# Side-chain replacements in a minibinder against a DUF4387 domain-containing protein

Target, DUF4387 domain-containing protein: MKAKKLGELAKTIRSKNAGVNKITFDIIFRDRATYEAVKLSRAITRASMAALYGIGQERISDFVEYDPGLAIKFTIFRRAPSGSAGDGDIFGAQQYAPLLDVPVMLRTTHP

Starting binder: GPSLSVDAVRREGEDGEEYVVTQTVRLEDDGEVFEGSQRSRPPAKDIRREIKEFLRDFMEDFDDEEYLEELYEMVDRLEIKVRR

Predicted complex (target, then binder):
């Protein structure tokens, strides 16, 4: 098995605000082999993303492995509206940054 | 109006030369601020196409083709600063 950073495996990592209460994330891969290998690794799951962002799993919605787009998408409900008192998260863009260093354990598959 | 920021870095990757492109878009609508950002690793020939695809994805919920066309024109005229 080999470990590689998600930021080096993904073609695109995207985050965007959905109103003041949600942040959506997209992780898009260049080819099917990489996409399937990352899915098989289980580096990106509802549970692992909750742990990464320090939140309960109930705050993650719309977790989707979208095969036609070679993409994994999920949404986080913020604890407090963006910009409000008590919001400990970085506001606005680039909420995807923690994803860049997620380790992915790649399997070696033999025919 | 909308604002768009693009930053590009040229580096040696495992498979040769690559570009790491970070882009951020900010839009105010009805007093609310919407932001989106992505980090992508396109080939040089695809940088502007990747930017436009991001903008279309970001603007999808606003259903405003005039605004999207304005953003596309900004991308076409954007001087992409490549570092390193």

Nothing was tested in the laboratory, and all structures and effects on binding are computed predictions.

## S37Y/R39D

The starting binder was the first reference, the best design so far. On its third strand, S37 and R39 paired through the backbone with target S15 and I13, and R39 also reached target G7, E8, Y96 and L100. Seemingly, the variant's affinity was far lower than that of the reference. It could not be placed reliably on the target. Aspartate may have been repelled by target E8, although the bulky tyrosine could also have contributed.

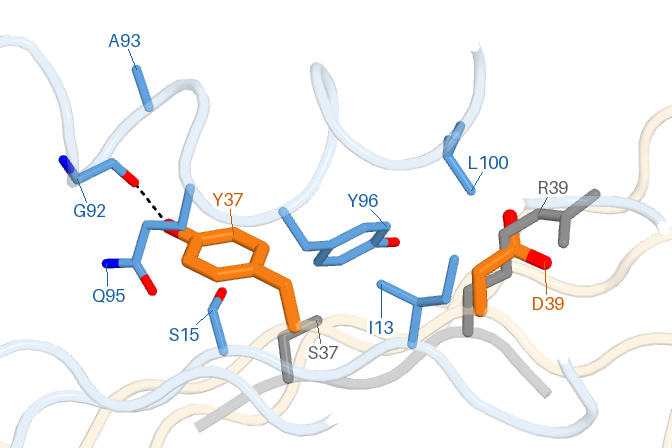
S37Y/R39D near target I13, S15 and Y96, with old side chains in gray, new ones in orange and target residues in blue. These views use one predicted model apiece and draw its polar contacts as dashes; a bond that most other predictions lack is treated as absent in the text.

## R41M/D57F

Binder R41, on the third strand, hydrogen-bonded to the target backbone but lay near the like-charged target R30. D57, on the first helix, formed salt bridges with target R14 and K16 but lay near the acidic target D26. The predicted affinity improved, and the variant became the reference. M41 kept the backbone pairing with target K11, while F57 rested against target R14, S15 and K16. Relief of either repulsion, or the added nonpolar contact, may explain the gain.

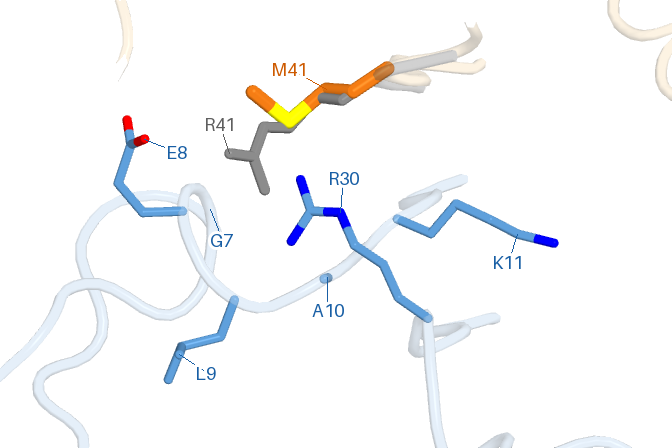
R41M beside target E8, K11 and R30.

## R11L/R39E

Binder R11, on the first strand, formed a salt bridge with target E8, while R39 hydrogen-bonded to the backbone of target G7 and A10. According to the model, the pair likely diminished binding greatly. L11 made no lasting contact, and E39 retained target I13 and Y96 but lost G7, A10 and L100. Removing positive charge near target E8 was a plausible cause.

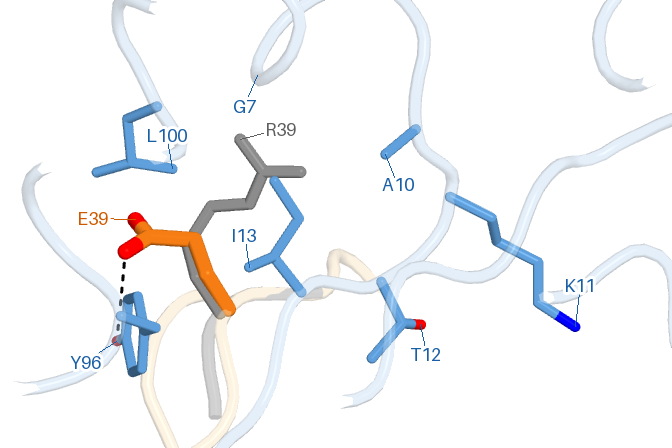
R39E beside target G7, I13 and Y96.

## G36Y/R39V

Binder G36, on the third strand, only grazed target S15 and K16, whereas R39 stretched from target G7 to L100. The replacements severely compromised predicted affinity. Y36 met target K16 and V39 lay against target I13 and Y96, but the hydrogen bonds to G7 and A10 disappeared. Valine probably lacked the reach and polar tip to substitute for arginine.

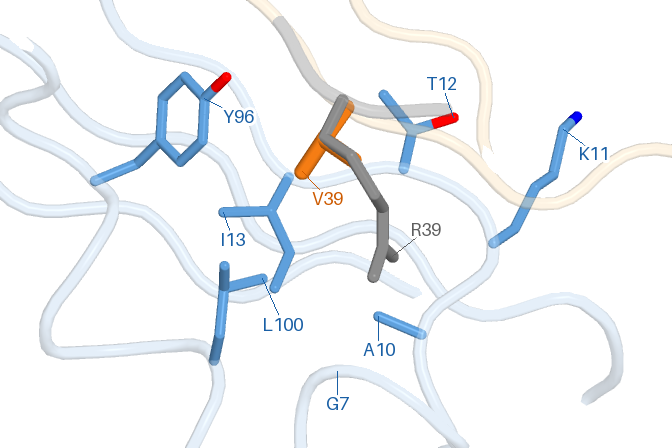
R39V beside target I13, Y96 and L100.

## Q38E/P42A/F57D

On the binder's third strand, Q38 lay against target T12 and R14, and P42 had no lasting contact; F57 covered target R14 to K16. The variant's computed affinity was about the same, and the reference was retained. E38 formed a salt bridge with target R14, and D57 regained its bridges to target R14 and K16. These attractions may have offset the lost ring and renewed proximity to target D26.

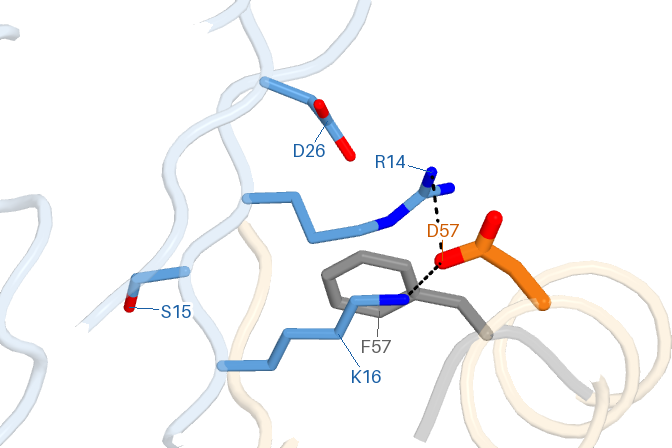
F57D beside target R14, K16 and D26.

## E18S/F57I

Binder E18, on the second strand, made no persistent contact, while F57 spanned target R14 to K16. Predicted affinity declined. S18 also stayed clear of the target, and I57 touched only target R14. Isoleucine offered neither a broad ring nor a negative charge, which probably cost it the contact with target K16.

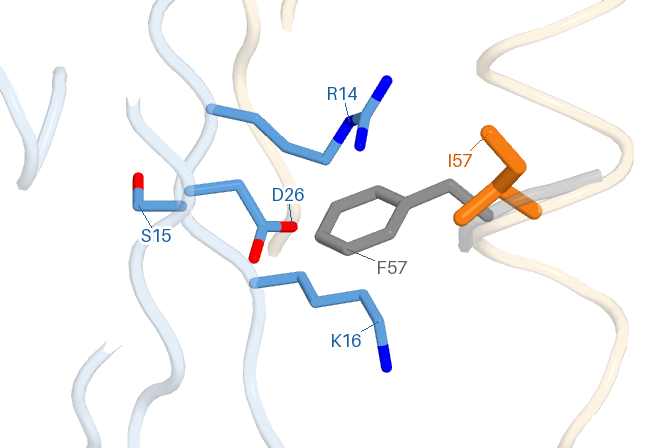
F57I beside target R14, S15 and K16.

## S40Q/P42G

On the binder's third strand, S40 rested against target T12, and P42 did not engage the target. The model indicated that the pair likely enhanced binding, and both were carried forward. Q40 added a hydrogen bond to target T12, while G42 made no lasting contact. The longer polar side chain may have helped, as may the backbone freedom of glycine.

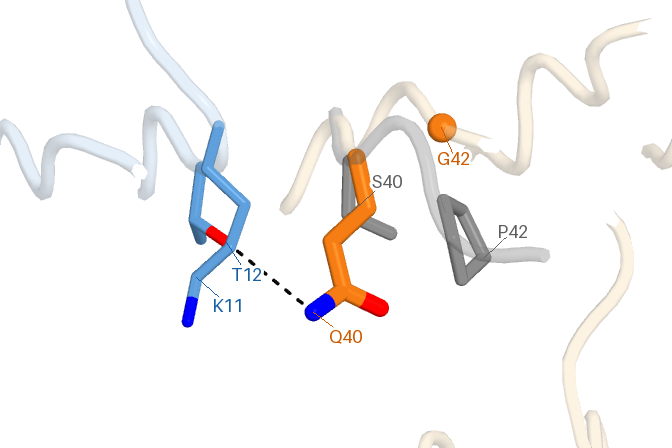
S40Q/P42G beside target K11 and T12.

## S37I/R39F/M41V

Binder S37, R39 and M41 paired through the backbone with target S15, I13 and K11, respectively. The replacements were predicted to weaken affinity sharply. I37 still touched target Y96, but F39 only brushed the surface and V41 lost contact. The pairing disappeared at all these positions, suggesting that nonpolar bulk could not compensate for an unzipped strand.

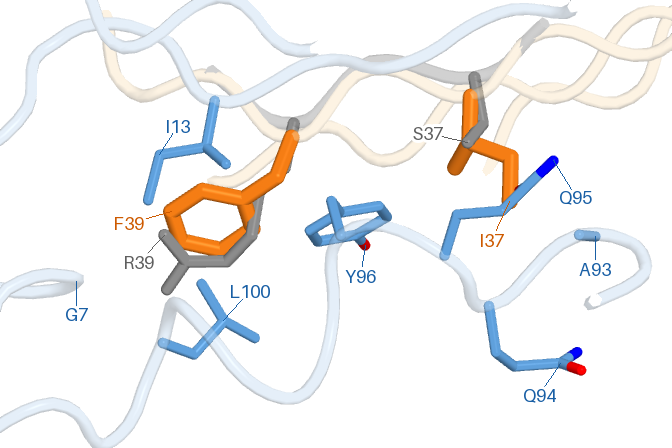
S37I/R39F near target I13, Y96 and L100.

## E35L/R39N

Binder E35, on the third strand, paired with target N17, while R39 hydrogen-bonded to target G7. The variant appeared to have lower affinity in the model. Both new residues kept their backbone pairing, and N39 still touched target Y96 and L100. Asparagine was evidently too short to reach G7, although the effect of L35 could not be separated.

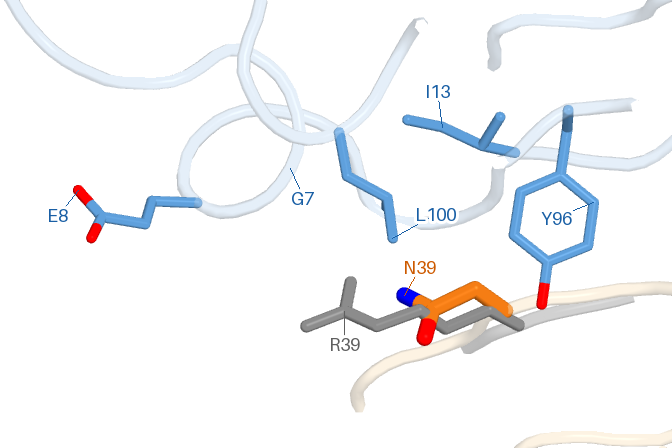
R39N beside target G7, Y96 and L100.

## T24H/I51A/F57Y

Binder T24, on the second strand, and I51, on the first helix, had no stable target contacts; F57 lay over target R14 to K16. Computed affinity improved, and this variant became the reference. H24 reached target A93, while A51 remained uninvolved. Y57 kept the ring against target R14 and K16 and hydrogen-bonded to target D26. Its hydroxyl thus plausibly turned a nearby acid into a partner, though H24 may have shared in the gain.

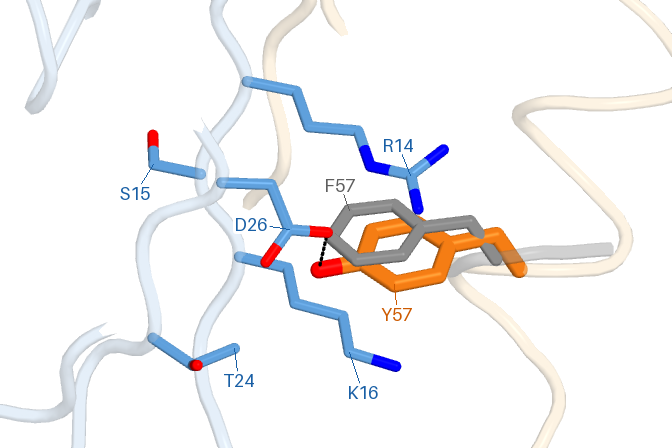
F57Y beside target R14, K16 and D26.

## R11Y/G36R/R39Y

Binder R11 and R39 both formed salt bridges with target E8, and G36 lay at the fringe of target S15 and K16. By the model's account, the replacements likely reduced binding drastically. No dependable arrangement of the complex emerged. The variant removed E8's partners and put a positive charge near target K16, either of which could have been responsible.

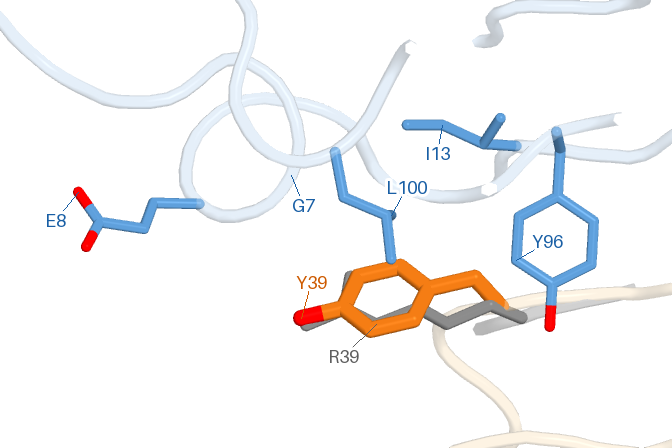
R39Y near target G7, E8 and Y96.

## V33E/Q40I

Binder V33, on the third strand, skimmed target N17 and R78, while Q40 hydrogen-bonded to target T12. The replacements largely spared predicted affinity, and the reference stood. E33 remained peripheral, and I40 touched T12 without a hydrogen bond, suggesting that this bond was dispensable.

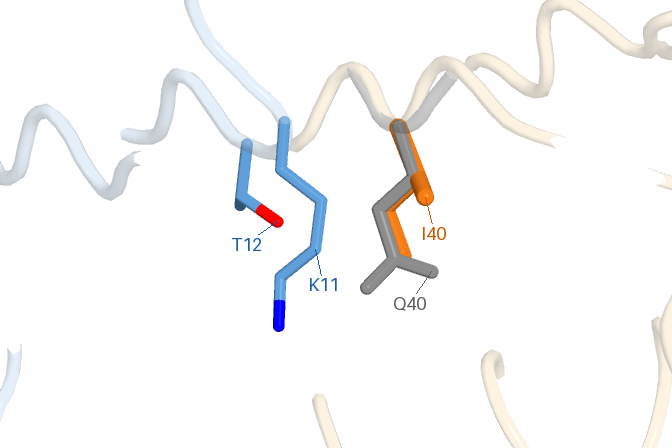
Q40I beside target K11 and T12.

## S37Y/Q40E

Binder S37 paired with target S15 and contacted target A93 and Y96, while Q40 lay against target T12. Modelled affinity seemed essentially unchanged, and neither replacement was kept. Y37 spread along target A93 to Y96 and E40 hydrogen-bonded to T12, but binder Y57 lost its bond to target D26. Since tyrosine was accommodated here, R39D became the likelier cause of the first variant's decline.

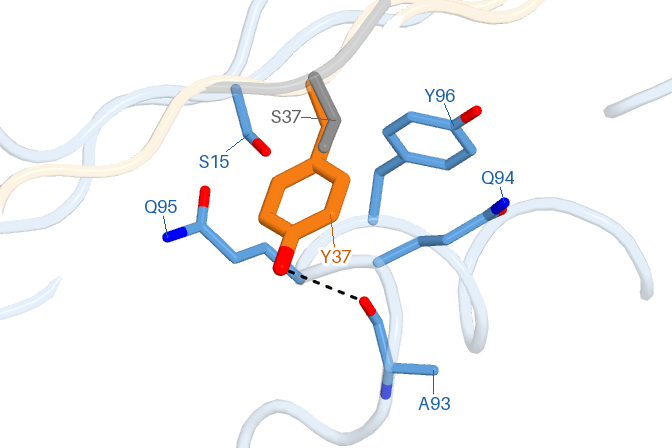
S37Y beside target S15 and A93 to Y96.

## F34L/Q40R

Binder F34, on the third strand, covered target N17, G19 and V20, and Q40 bonded to target T12. Predicted affinity showed no real departure from the reference, which was retained. L34 touched only N17, and R40 rested on T12. Binder E18 gained a salt bridge with target R30, perhaps balancing the lost contacts.

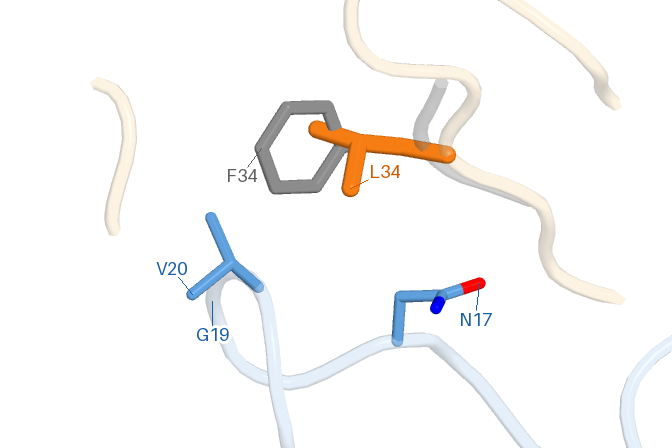
F34L beside target N17, G19 and V20.

## M41Y/Y57M

Binder M41 lay against target E8 and paired with target K11, while Y57 engaged target R14, K16 and D26. The model suggested that the pair likely impaired binding severely. Y41 shifted to target G7, and the binder's salt bridges to E8 vanished. M57, like isoleucine earlier, touched only R14. Both ends of the interface probably suffered.

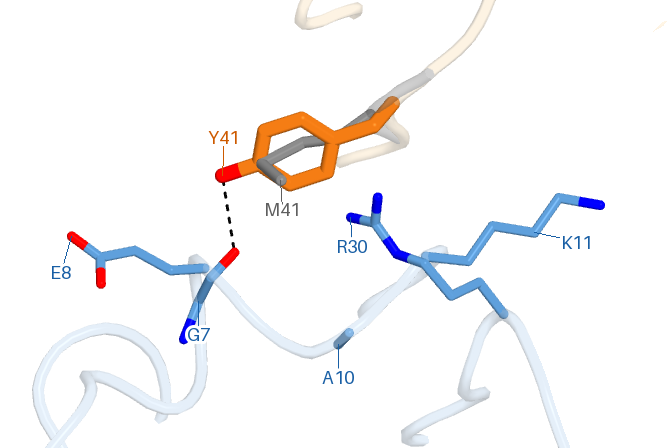
M41Y beside target G7, E8 and K11.

## M41P/E60G

Binder M41 paired with target K11, and E60, on the first helix, formed a salt bridge with target K16. The replacements greatly compromised computed affinity. P41 lost the pairing, as expected of a residue with no backbone amide hydrogen. G60 made no contact, but binder D61 took over the bridge to K16, leaving proline the more probable cause.

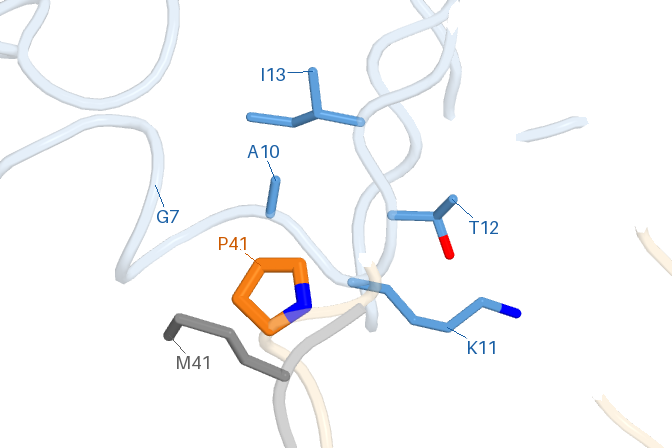
M41P near target K11 and T12, with the old binder superimposed on the new pose.

## T22N/M41D

Binder T22, on the second strand, lightly touched target Q94 and Y96, while M41 rested on target E8. The variant's predicted affinity was lower. N22 hydrogen-bonded to Y96 and D41 formed a salt bridge with target R30, but binder R11 and R39 lost their bridges to E8. An added acid may have upset this charged network.

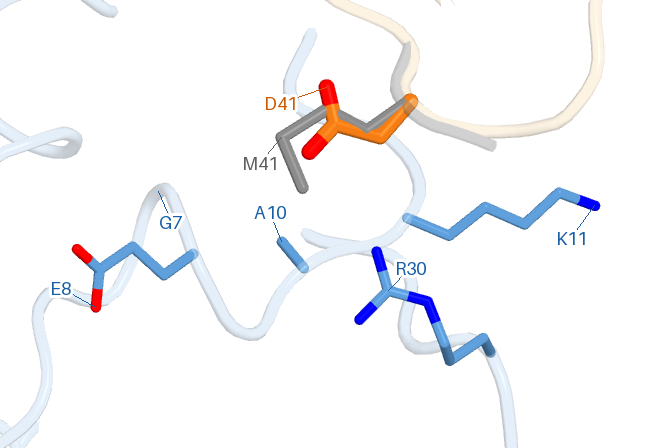
M41D beside target E8, K11 and R30.

## E35Q/S37T/R39N

Binder E35, S37 and R39 paired with target N17, S15 and I13, with R39 also holding target G7 and E8. Modelled affinity declined steeply. The pairing survived, but T37 lost the hydrogen bond to target A93, and N39 reached neither G7 nor E8. Shortening residue 39 again probably contributed, though this alone did not explain why the decline exceeded that of E35L/R39N.

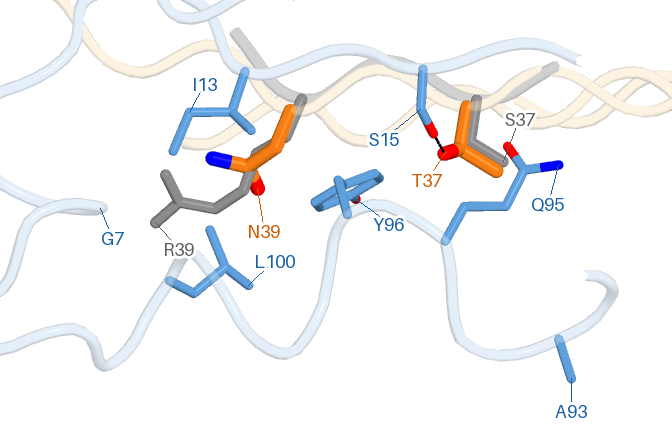
S37T/R39N beside target G7, S15 and Y96.

## The final design and the target's preferences

The best design was the T24H/I51A/F57Y variant, which differed from the start by T24H/S40Q/R41M/P42G/I51A/D57Y. Its interface was modelled with confidence, and its predicted binding was far better than that of the starting binder.

Final binder: GPSLSVDAVRREGEDGEEYVVTQHVRLEDDGEVFEGSQRQMGPAKDIRREAKEFLRYFMEDFDDEEYLEELYEMVDRLEIKVRR

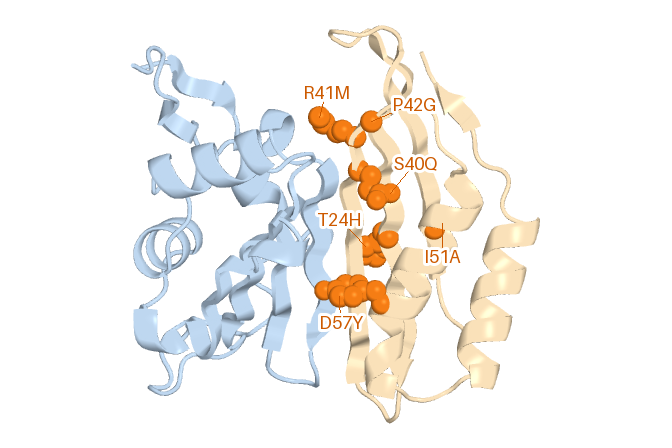
The final complex, with the target in pale blue, the binder in pale orange and side chains that differ from the start as orange spheres.

The predictions favored a binder strand whose residues 35, 37, 39 and 41 paired with target N17, S15, I13 and K11. Position 39 favored arginine, long enough to lie against target Y96 and L100 while reaching G7 and E8. Every variant that replaced it fared worse, although each carried other changes. The best design also kept binder R11 opposite target E8.

At binder position 41, the predictions favored flexible, uncharged methionine. At position 57, they favored an aromatic ring over target R14 and K16, particularly tyrosine with its bond to D26, while aspartate was tolerated alongside Q38E/P42A. Binder positions 34 and 40 were more permissive, and position 37 accepted tyrosine.

The changes to avoid, on these predictions, were loss of R39, aliphatic side chains at 57, and valine, tyrosine, aspartate or proline at 41, along with anything that broke the strand pairing.